# Editing an antibody Fv against a DUF1963 protein

The site on the DUF1963 domain-containing protein of *Novosphingobium chloroacetimidivorans* posed a mixed chemical problem. Acidic loops, which are costly to strip of water, lay beside aromatic and aliphatic side chains and a run of alanines.

Target sequence: MAIDWQKLPERGSALPFNGDQVLLAVPNRLASGRTDPDFPYELHLARWDDDEGMWATNETDDETDGILWLAAAAPTFWAEIDLPY

Starting Fv: VH: QVQLQQPGAELVKPGTSMKLSCKASGYDFAGYDLHWVKQRPGQGLEWIGMIYPGYGFIKYNENFKSKATLTVDKSSSTAYMQFSSLTSEDSAVYYCVRMTNINNPYEELEVYWGQGTTLTVSS VL: DIVLTQSPASLAVSLGQRATISCRASESLIQRRINYLHWYQQKPGQPPKLLIFRASDLESGIPVRFSGSGSRTDFTLTINPVEADDVATYYCHQSLRTKHTFGSGTKLEIK

In silico complex, binder last:
């Protein structure tokens, strides 16, 4: 029932680095460097792009009209996605 | 207190291989990108590449792919750059740099430079 | 690769005057309102020292006479007024992509 969050930075060719879409948790940090206590994570659907060495999200950046990219180290947790039937 | 400790100087002969070290302390080594930067005397900064120790992910500047190999030893929190075959053009200061990615407009960029290793390749 | 073109390559400025250094990126450096463009000062025998991050944010401990401006592809470092301690080389740096790049540098001298 609950999302099974796995800790990054474990690596391999398997999930989450195989190019399949996964759920990423990226810490939402305040100017102080502390995690936002009300909204500690932003969540992204994304896939690892081996050529760029970055996470390609399903989102478009409003200012560039291009893919919103996340740095390799930005997420701290990931989860598999169970698609509905 | 983040620290990146590098040997101050190395003197080597052309054609040898050698491995520069960068020992990290004061942070979670696996969680941050570590970058290598070359600077020849009186010249600008050249990005060599990066390694993310947690994933073992490596990116190289194309100009350095045949020259340098980046590795880490997570158990000792130490990064290495190994040269394949040294020439006098490899004489430079080499920096390791820890950089924190910025995720939102309020985050500070945390950048920590090693003191640099002055490599002299002399025939 | 994102190319950063710095100008001028060298600059001589009288004490108390304004110095202006340009950095132009081959691609836009903005994502989610963050410009991934940073400025460093480097003096001989030392590693680079961060001055400005995110195009315009002043690093802690850096004097307010340093300022950054610009967005997307065109960025400026301003030193006003220039002091003797500012003799150094200045670099712009982009961290938008995993492959980082630096500008070629601008050497500042007092005339």
């Amino acid at each position: 029932m609950a999302i099974d969050w796995q800790k990054l930075p474990e690596r391999g060719s398997a999930l989450p680095f195989n190019g399949d879409q996964v759920l990423l948790a990226v810490p939402n940090r305040l100017a102080s460097g502390r995690t936002d206590p009300d909204f500690p994570y932003e969540l992204h659907l994304a896939r690892w792009d081996d050529d760029e060495g970055m996470w390609a999200t399903n989102e478009t950046d409003d200012e560039t009209d291009g893919i919103l990219w996340l740095a390799a180290a930005a997420p701290t947790f990931w989860a598999e996605i169970d698609l509905p039937y | 207190q983040v620290q990146l400790q590098q040997p101050g100087a190395e003197l080597v002969k052309p054609g040898t291989s050698m491995k520069l070290s960068c020992k990290a302390s004061g942070y979670d080594f696996a969680g941050y990108d570590l970058h290598w930067v070359k600077q020849r005397p009186g010249q600008g900064l050249e990005w060599i590449g990066m390694i993310y120790p947690g994933y073992g992910f490596i990116k190289y500047n194309e100009n350095f792919k045949s020259k340098a190999t980046l590795t880490v030893d997570k158990s000792s929190s130490t990064a290495y750059m190994q040269f394949s075959s040294l020439t006098s053009e490899d004489s430079a200061v080499y920096y390791c740099v820890r950089m924190t990615n910025i995720n939102n407009p309020y985050e500070e960029l945390e950048v920590y430079w090693g003191q640099g290793t002055t490599l002299t390749v002399s025939s | 690769d994102i190319v950063l073109t710095q100008s001028p390559a060298s600059l001589a400025v009288s004490l108390g005057q304004r110095a202006t250094i340009s950095c132009r990126a081959s691609e836009s450096l903005i994502q989610r309102r963050i410009n991934y463009l940073h400025w460093y000062q480097q003096k001989p025998g030392q590693p680079p020292k961060l001055l400005i991050f995110r195009a315009s944010d002043l690093e802690s401990g850096i004097p307010v006479r340093f300022s950054g401006s610009g967005s997307r592809t065109d960025f400026t470092l301003t030193i006003n007024p220039v002091e003797a301690d500012d003799v150094a080389t200045y670099y712009c740096h982009q961290s938008l992509r995993t492959k980082h790049t630096f500008g070629s540098g601008t050497k500042l001298e007092i005339k």

All structures and outcomes were computed, and none was confirmed by experiment. Numbering is sequential along each chain. Binder residues are marked heavy or light, and all others belong to the target.

## Heavy Tyr52 to Ser, Phe57 to Trp and Glu107 to Met

In CDR-H2, heavy Tyr52 rested on Ala73 and heavy Phe57 on Trp48 and Gly53. In CDR-H3, heavy Glu107 grazed Arg29. Against the starting Fv, this design likely lost on predicted binding. No reliable pose emerged to explain why, and the starting Fv remained the running best.

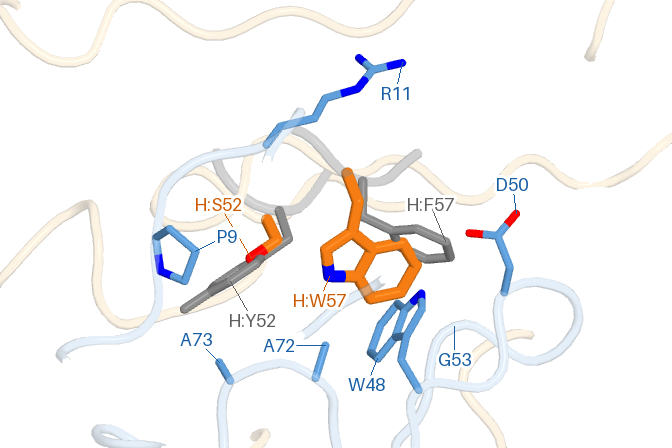
Heavy Phe57 to Trp and Tyr52 to Ser are shown with target Trp48, Gly53 and Ala73 (old side chains gray, new ones orange, target blue). Only one of the repeated predictions is pictured each time, with dashes for its possible hydrogen bonds; the description keeps to bonds found in a majority of the models.

## Heavy Phe57 to Tyr, Asn101 to Pro and Asn104 to Arg

Heavy Phe57 covered Trp48 and Gly53. In CDR-H3, heavy Asn101 touched Ala71 and heavy Asn104 hydrogen-bonded to the Arg29 backbone. The modelled interface after these edits was plausibly more stable, and all three were carried forward.

Heavy Tyr57 kept the ring contacts, added Asp50, and hydrogen-bonded to the Asp50 and Gly53 backbones. Heavy Pro101 lay against Ala73, heavy Arg104 bonded to that residue's backbone, and heavy Tyr52 gained Ala72. The added hydroxyl may have satisfied exposed peptide groups while proline stiffened the loop, although no edit was tested alone.

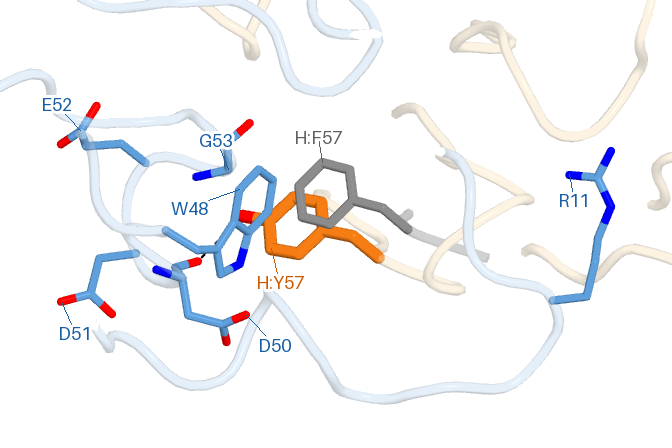
Heavy Phe57 to Tyr is shown with target Trp48, Asp50 and Gly53.

## Heavy Tyr52 to Leu, Tyr55 to Arg and Asn103 to Asp

Heavy Tyr52 contacted Ala72 and Ala73, and heavy Tyr55 met Phe17. Heavy Asn103 touched Leu70 and Ala74 and hydrogen-bonded to the Trp69 and Ala71 backbones. Predicted binding was impaired, and the edits were dropped.

Heavy Leu52 kept both alanines, but heavy Arg55 left Phe17 for Leu8, Glu10 and backbone bonds. Heavy Asp103 retained only Ala74, and heavy Tyr57 lost its hydrogen bonds. Unlike an amide, a carboxylate cannot donate to backbone carbonyls, which may have contributed.

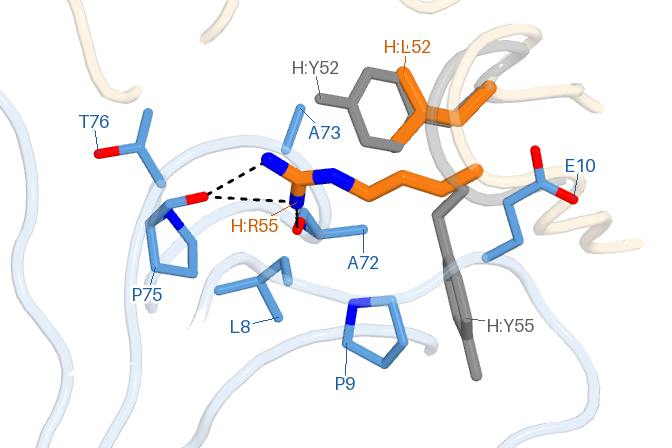
Heavy Tyr55 to Arg and Tyr52 to Leu are overlaid on the new pose with target Leu8, Glu10, Ala72 and Ala73.

## Heavy Tyr32 to Leu and Thr100 to Asn; light Arg33 to Ser

Neither heavy residue had a steady target contact. Light Arg33, in CDR-L1, lay against Glu63 and bonded to it through its own backbone. The prediction made this design a winner for binding, and it became the running best.

Light Ser33 kept the backbone bond and added a side-chain hydrogen bond to Glu63. Heavy Leu32 brushed Ala73, while heavy Asn100 stayed out of steady contact. Elsewhere, heavy Ala30 gained Pro9, heavy Asn103 traded Leu70 and Ala71 for Val26, and heavy Arg104 traded Ala73 for Asn28. A short hydroxyl may have suited the carboxylate, but the heavy-chain adjustments could equally have mattered.

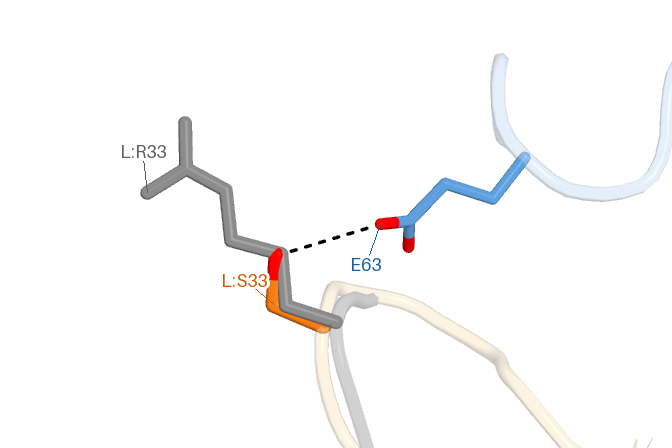
Light Arg33 to Ser is shown with target Glu63.

## Heavy Ala30 to Trp and Leu32 to Pro; light Arg32 to Ser

In CDR-H1, heavy Ala30 touched Pro9 and heavy Leu32 grazed Ala73. Light Arg32 formed a salt bridge with Glu42, leaned on Leu68, and bonded through its backbone to Asp61 and Glu63. Against the running best, the design likely lost on predicted binding.

Light Ser32 bonded only to Asp61, while heavy Trp30 reached Pro9 and Arg11 and heavy Pro32 stayed marginal. Losing the salt bridge may have outweighed the added packing.

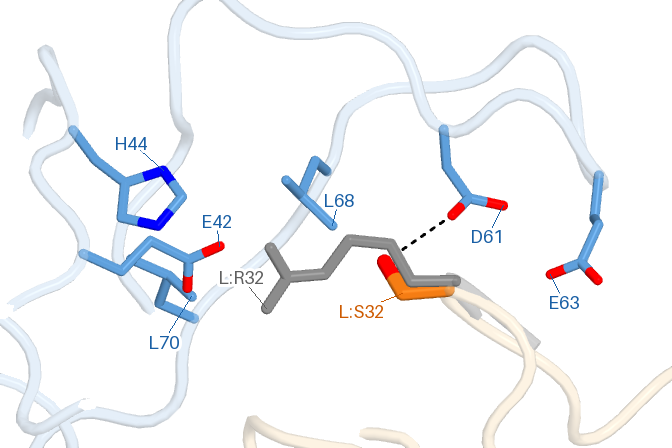
Light Arg32 to Ser is shown with target Glu42, Asp61, Glu63 and Leu68.

## Heavy Pro101 to Tyr; light Leu96 to Lys and Arg97 to Phe

Heavy Pro101 sat on Ala73 and Ala74. In CDR-L3, light Leu96 skimmed Met54 and light Arg97 lay against Met54 and Trp69. The modelled interface was plausibly far less stable.

Both light positions kept their contacts, but heavy Tyr101 moved to Met54 and Ala71, and packing against Pro9 and Val26 disappeared. A bulky ring may have fitted the alanine stretch less well than proline.

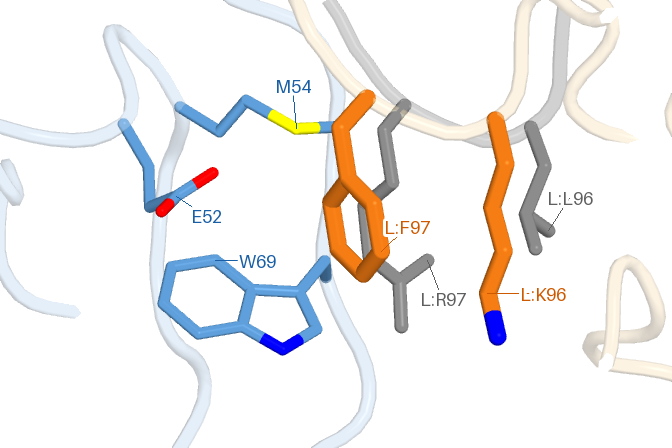
Light Arg97 to Phe and Leu96 to Lys are shown with target Glu52, Met54 and Trp69.

## Heavy Gly31 to Gln, Gly54 to Asp and Lys59 to Glu

Heavy Gly31 grazed Pro9 and Ala73, heavy Gly54 grazed Pro9 and Glu10, and heavy Lys59 hydrogen-bonded to the Asp51 backbone. Predicted binding was severely impaired.

The pose shifted, leaving heavy Gln31 and Glu59 with glancing contacts and heavy Asp54 with no steady partner. Heavy Tyr52 lost Phe17 and Ala72. The acidic surface may have repelled the new carboxylates.

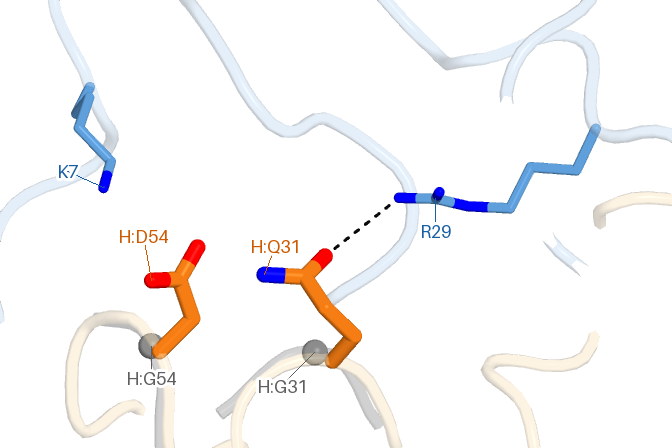
Heavy Gly54 to Asp and Gly31 to Gln are overlaid on the new pose with target Lys7 and Arg29.

## Heavy Leu32 to Ile, Gly54 to Ser and Tyr55 to Asp

Heavy Leu32 and Gly54 were peripheral, whereas heavy Tyr55 nestled against Phe17 and Trp48. The prediction made this design a loser for binding by a wide margin.

Heavy Ile32 had no steady contact and heavy Ser54 brushed Glu10. Heavy Asp55 formed a salt bridge with Arg11, which probably could not repay the lost aromatic packing.

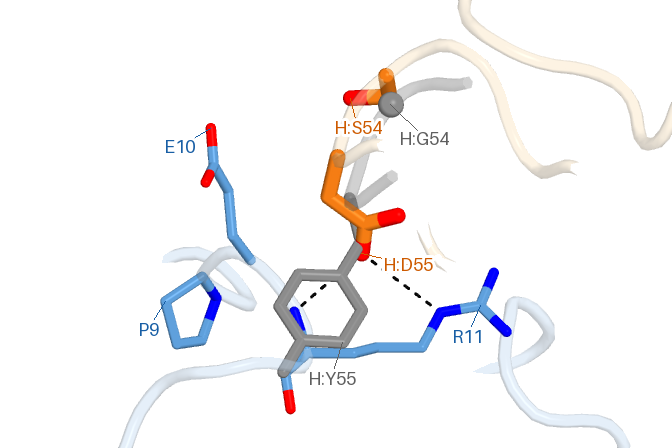
Heavy Tyr55 to Asp and Gly54 to Ser are overlaid on the new pose with target Pro9, Glu10 and Arg11.

## Heavy Tyr55 to Leu; light Leu96 to Pro and Arg97 to Thr

Heavy Tyr55 met Phe17 and Trp48, light Leu96 grazed Met54, and light Arg97 covered Met54 and Trp69. Against the running best, the design likely lost heavily on predicted binding.

Its placement was too uncertain to assign contacts. Removing the ring or constraining CDR-L3 with proline could have contributed.

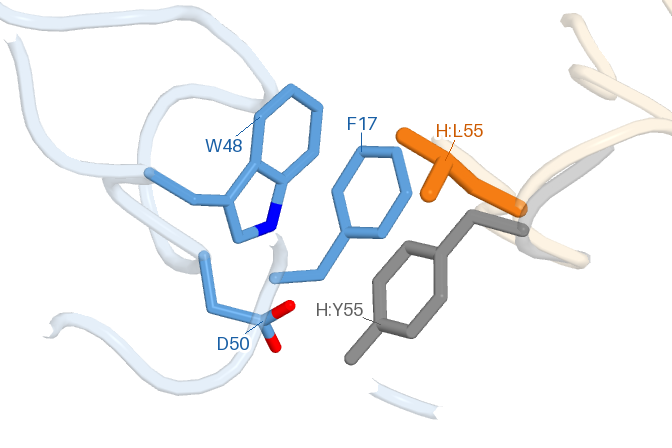
Heavy Tyr55 to Leu is overlaid on the earlier pose with target Phe17, Trp48 and Asp50.

## Heavy Asn103 to Ile; light Gln31 to Ile and Thr98 to Tyr

Heavy Asn103 touched Val26. Light Gln31 contacted Asp61 and Leu68 and hydrogen-bonded to the Trp69 backbone, while light Thr98 bonded to the Glu52 and Gly53 backbones. The modelled interface was plausibly much less stable.

No dependable pose was found. Isoleucine's side chain cannot hydrogen-bond and tyrosine holds its hydroxyl farther out, so the backbone anchors may have been lost.

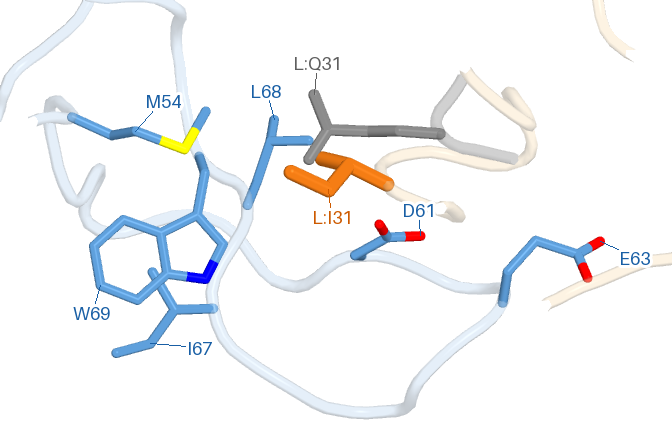
Light Gln31 to Ile is shown with target Asp61, Leu68 and Trp69.

## Heavy Glu107 to Trp; light Gln31 to Val and Arg32 to Tyr

Heavy Glu107 rested on Arg29, light Gln31 held the Trp69 backbone, and light Arg32 paired with Glu42. Predicted binding was greatly impaired.

Heavy Trp107 and light Val31 made only faint contacts, and light Tyr32 kept Leu68 alone. The hydrophobic replacements apparently gave up polar bonds without adding useful packing.

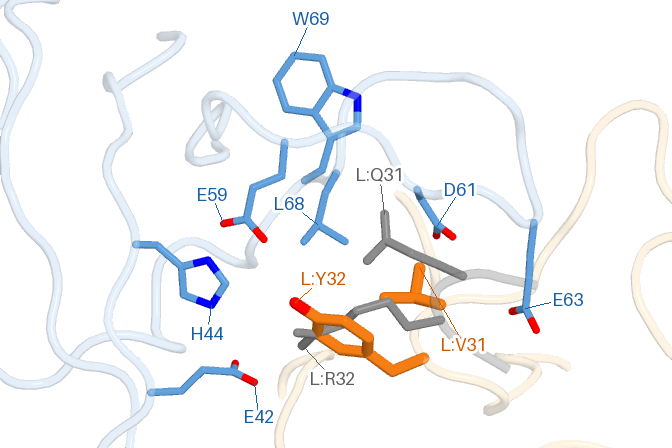
Light Arg32 to Tyr and Gln31 to Val are shown with target Glu42, Asp61, Leu68 and Trp69.

## Heavy Tyr52 to Phe, Tyr55 to Gln and Lys59 to Tyr

Heavy Tyr52 covered Phe17, Ala72 and Ala73, heavy Tyr55 met Phe17 and Trp48, and heavy Lys59 held the Asp51 backbone. This design was a predicted loser for binding.

Heavy Tyr59 preserved that bond, but heavy Phe52 kept only Ala73. Heavy Gln55 retained Phe17 while leaving Trp48 for Pro9 and Arg11, and heavy Tyr57 lost Asp50. The aromatic cluster of CDR-H2 had probably loosened.

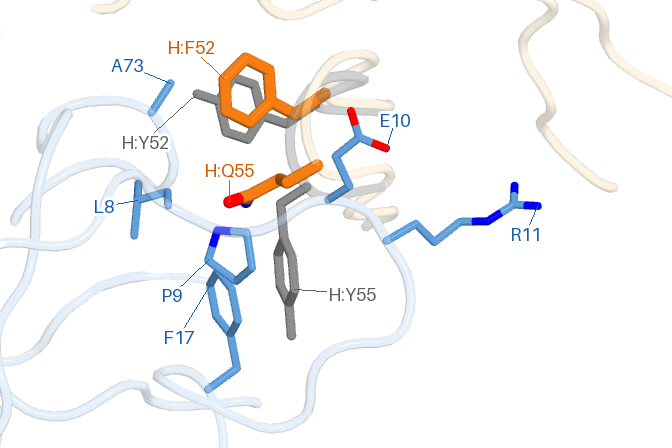
Heavy Tyr55 to Gln and Tyr52 to Phe are overlaid on the new pose with target Pro9, Arg11, Phe17 and Ala73.

## Heavy Ala30 to Tyr and Arg104 to Lys; light Gln31 to His

Heavy Ala30 touched Pro9, heavy Arg104 bonded to Asn28 and paired with Glu42, and light Gln31 held the Trp69 backbone. Against the running best, the design likely lost substantially on predicted binding. Without a trustworthy pose, the cause remained unresolved.

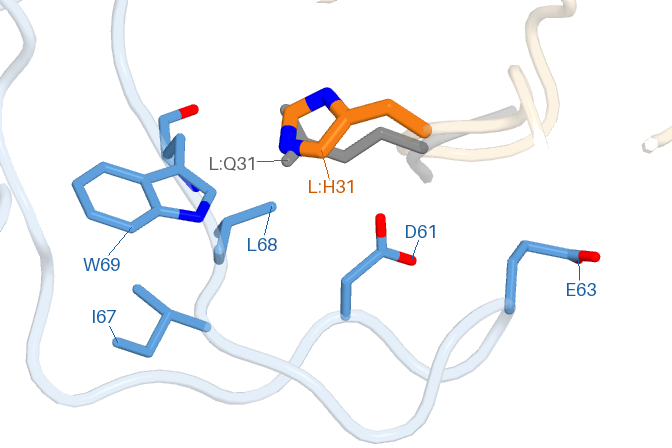
Light Gln31 to His is shown with target Asp61, Leu68 and Trp69.

## Heavy Asp33 to Arg, Tyr55 to Asn and Tyr106 to Glu

Heavy Asp33 skimmed Ala72 and Ala73, heavy Tyr55 lay against Phe17 and Trp48, and heavy Tyr106 brushed Leu30 and Ala31. The modelled interface was plausibly far less stable.

The binder could not be placed reliably. The result matched other losses of heavy Tyr55, although either charge change could have contributed.

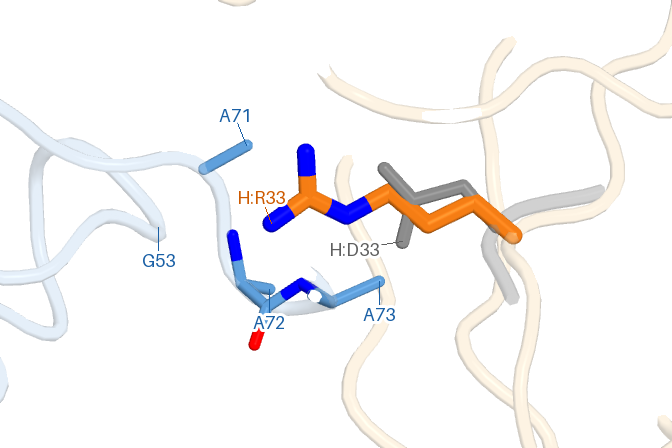
Heavy Asp33 to Arg is overlaid on the earlier pose with target Gly53, Ala71, Ala72 and Ala73.

## Heavy Ala30 to Leu and Arg104 to Lys; light Thr98 to Leu

Heavy Ala30 met Pro9, heavy Arg104 engaged Asn28 and Glu42, and light Thr98 bonded to the Glu52 and Gly53 backbones. Predicted binding was strongly impaired.

Heavy Leu30 kept Pro9, and heavy Lys104 kept both polar interactions but no longer packed against Glu42. Light Leu98 touched the same partners without hydrogen bonds, and light Arg97 lost Met54. The missing hydroxyl and the loss of the flat guanidinium group were both plausible causes.

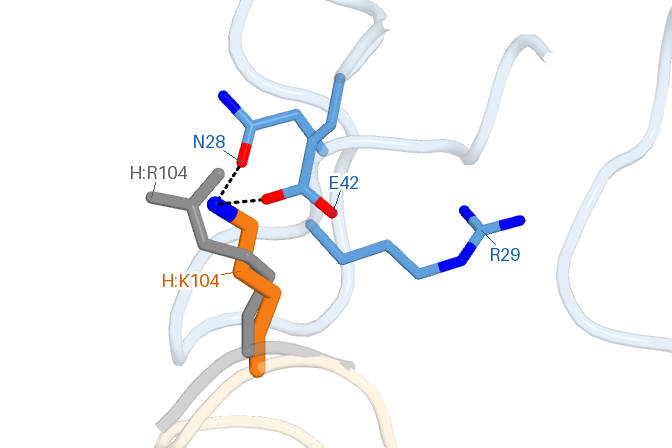
Heavy Arg104 to Lys is shown with target Asn28, Arg29 and Glu42.

## Heavy Ala30 to Asp, Gly31 to Asp and Tyr55 to Arg

Heavy Ala30 and Gly31 lay by Pro9, and heavy Tyr55 met Phe17 and Trp48. This design was a predicted loser for binding by a large margin.

Neither aspartate made firm contact, and heavy Arg55 turned to Leu8, Glu10 and Arg11. Heavy Tyr52 lost Phe17 and heavy Tyr57 lost Asp50. A new salt bridge from heavy Lys74 to Glu10 apparently did not compensate.

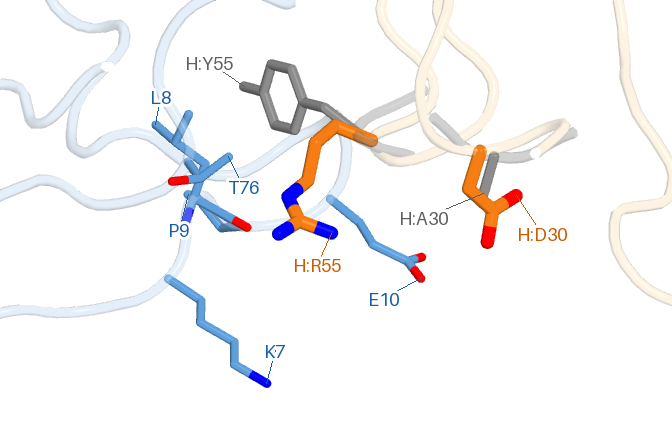
Heavy Tyr55 to Arg and Ala30 to Asp are overlaid on the new pose with target Leu8, Pro9 and Glu10.

## The overall best design

The best design combined heavy Tyr32 to Leu, Phe57 to Tyr, Thr100 to Asn, Asn101 to Pro and Asn104 to Arg with light Arg33 to Ser. Its predicted binding was far better than that of the starting Fv, and its interface was modelled with moderate confidence.

Final Fv: VH: QVQLQQPGAELVKPGTSMKLSCKASGYDFAGLDLHWVKQRPGQGLEWIGMIYPGYGYIKYNENFKSKATLTVDKSSSTAYMQFSSLTSEDSAVYYCVRMNPINRPYEELEVYWGQGTTLTVSS VL: DIVLTQSPASLAVSLGQRATISCRASESLIQRSINYLHWYQQKPGQPPKLLIFRASDLESGIPVRFSGSGSRTDFTLTINPVEADDVATYYCHQSLRTKHTFGSGTKLEIK

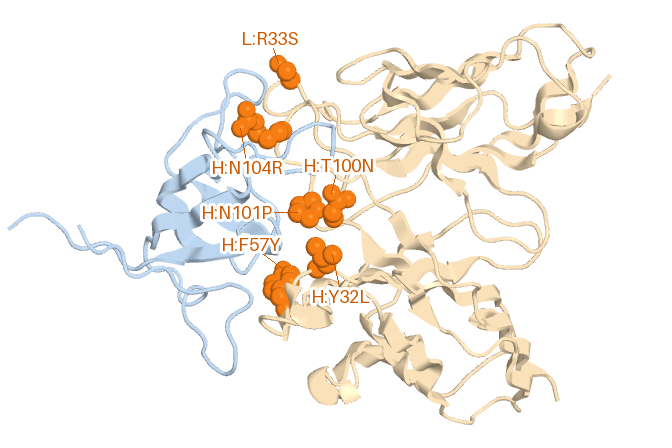
The final complex is shown with the target pale blue, the binder pale orange and the changed side chains as orange spheres.

## What the predictions favored

Because edits came in groups, preferences at single positions remained inferences. The predictions favored tyrosines at heavy 52, 55 and 57, covering Phe17, Trp48, Ala72 and Ala73 and bonding to the Asp50 and Gly53 backbones. A compact proline at heavy 101 suited the alanine stretch.

The acidic patch favored arginines at heavy 104 and light 32 beside Glu42, and a small hydroxyl at light 33 beside Glu63. Exposed target backbone was served by the hydrogen-bonding side chains of light Gln31, light Thr98 and heavy Lys59.

The predictions disfavored designs that replaced heavy Tyr55, added carboxylates to the heavy-chain loops, or exchanged the light chain's polar anchors for hydrophobic bulk. New salt bridges at the rim did not rescue designs that had lost central aromatic packing.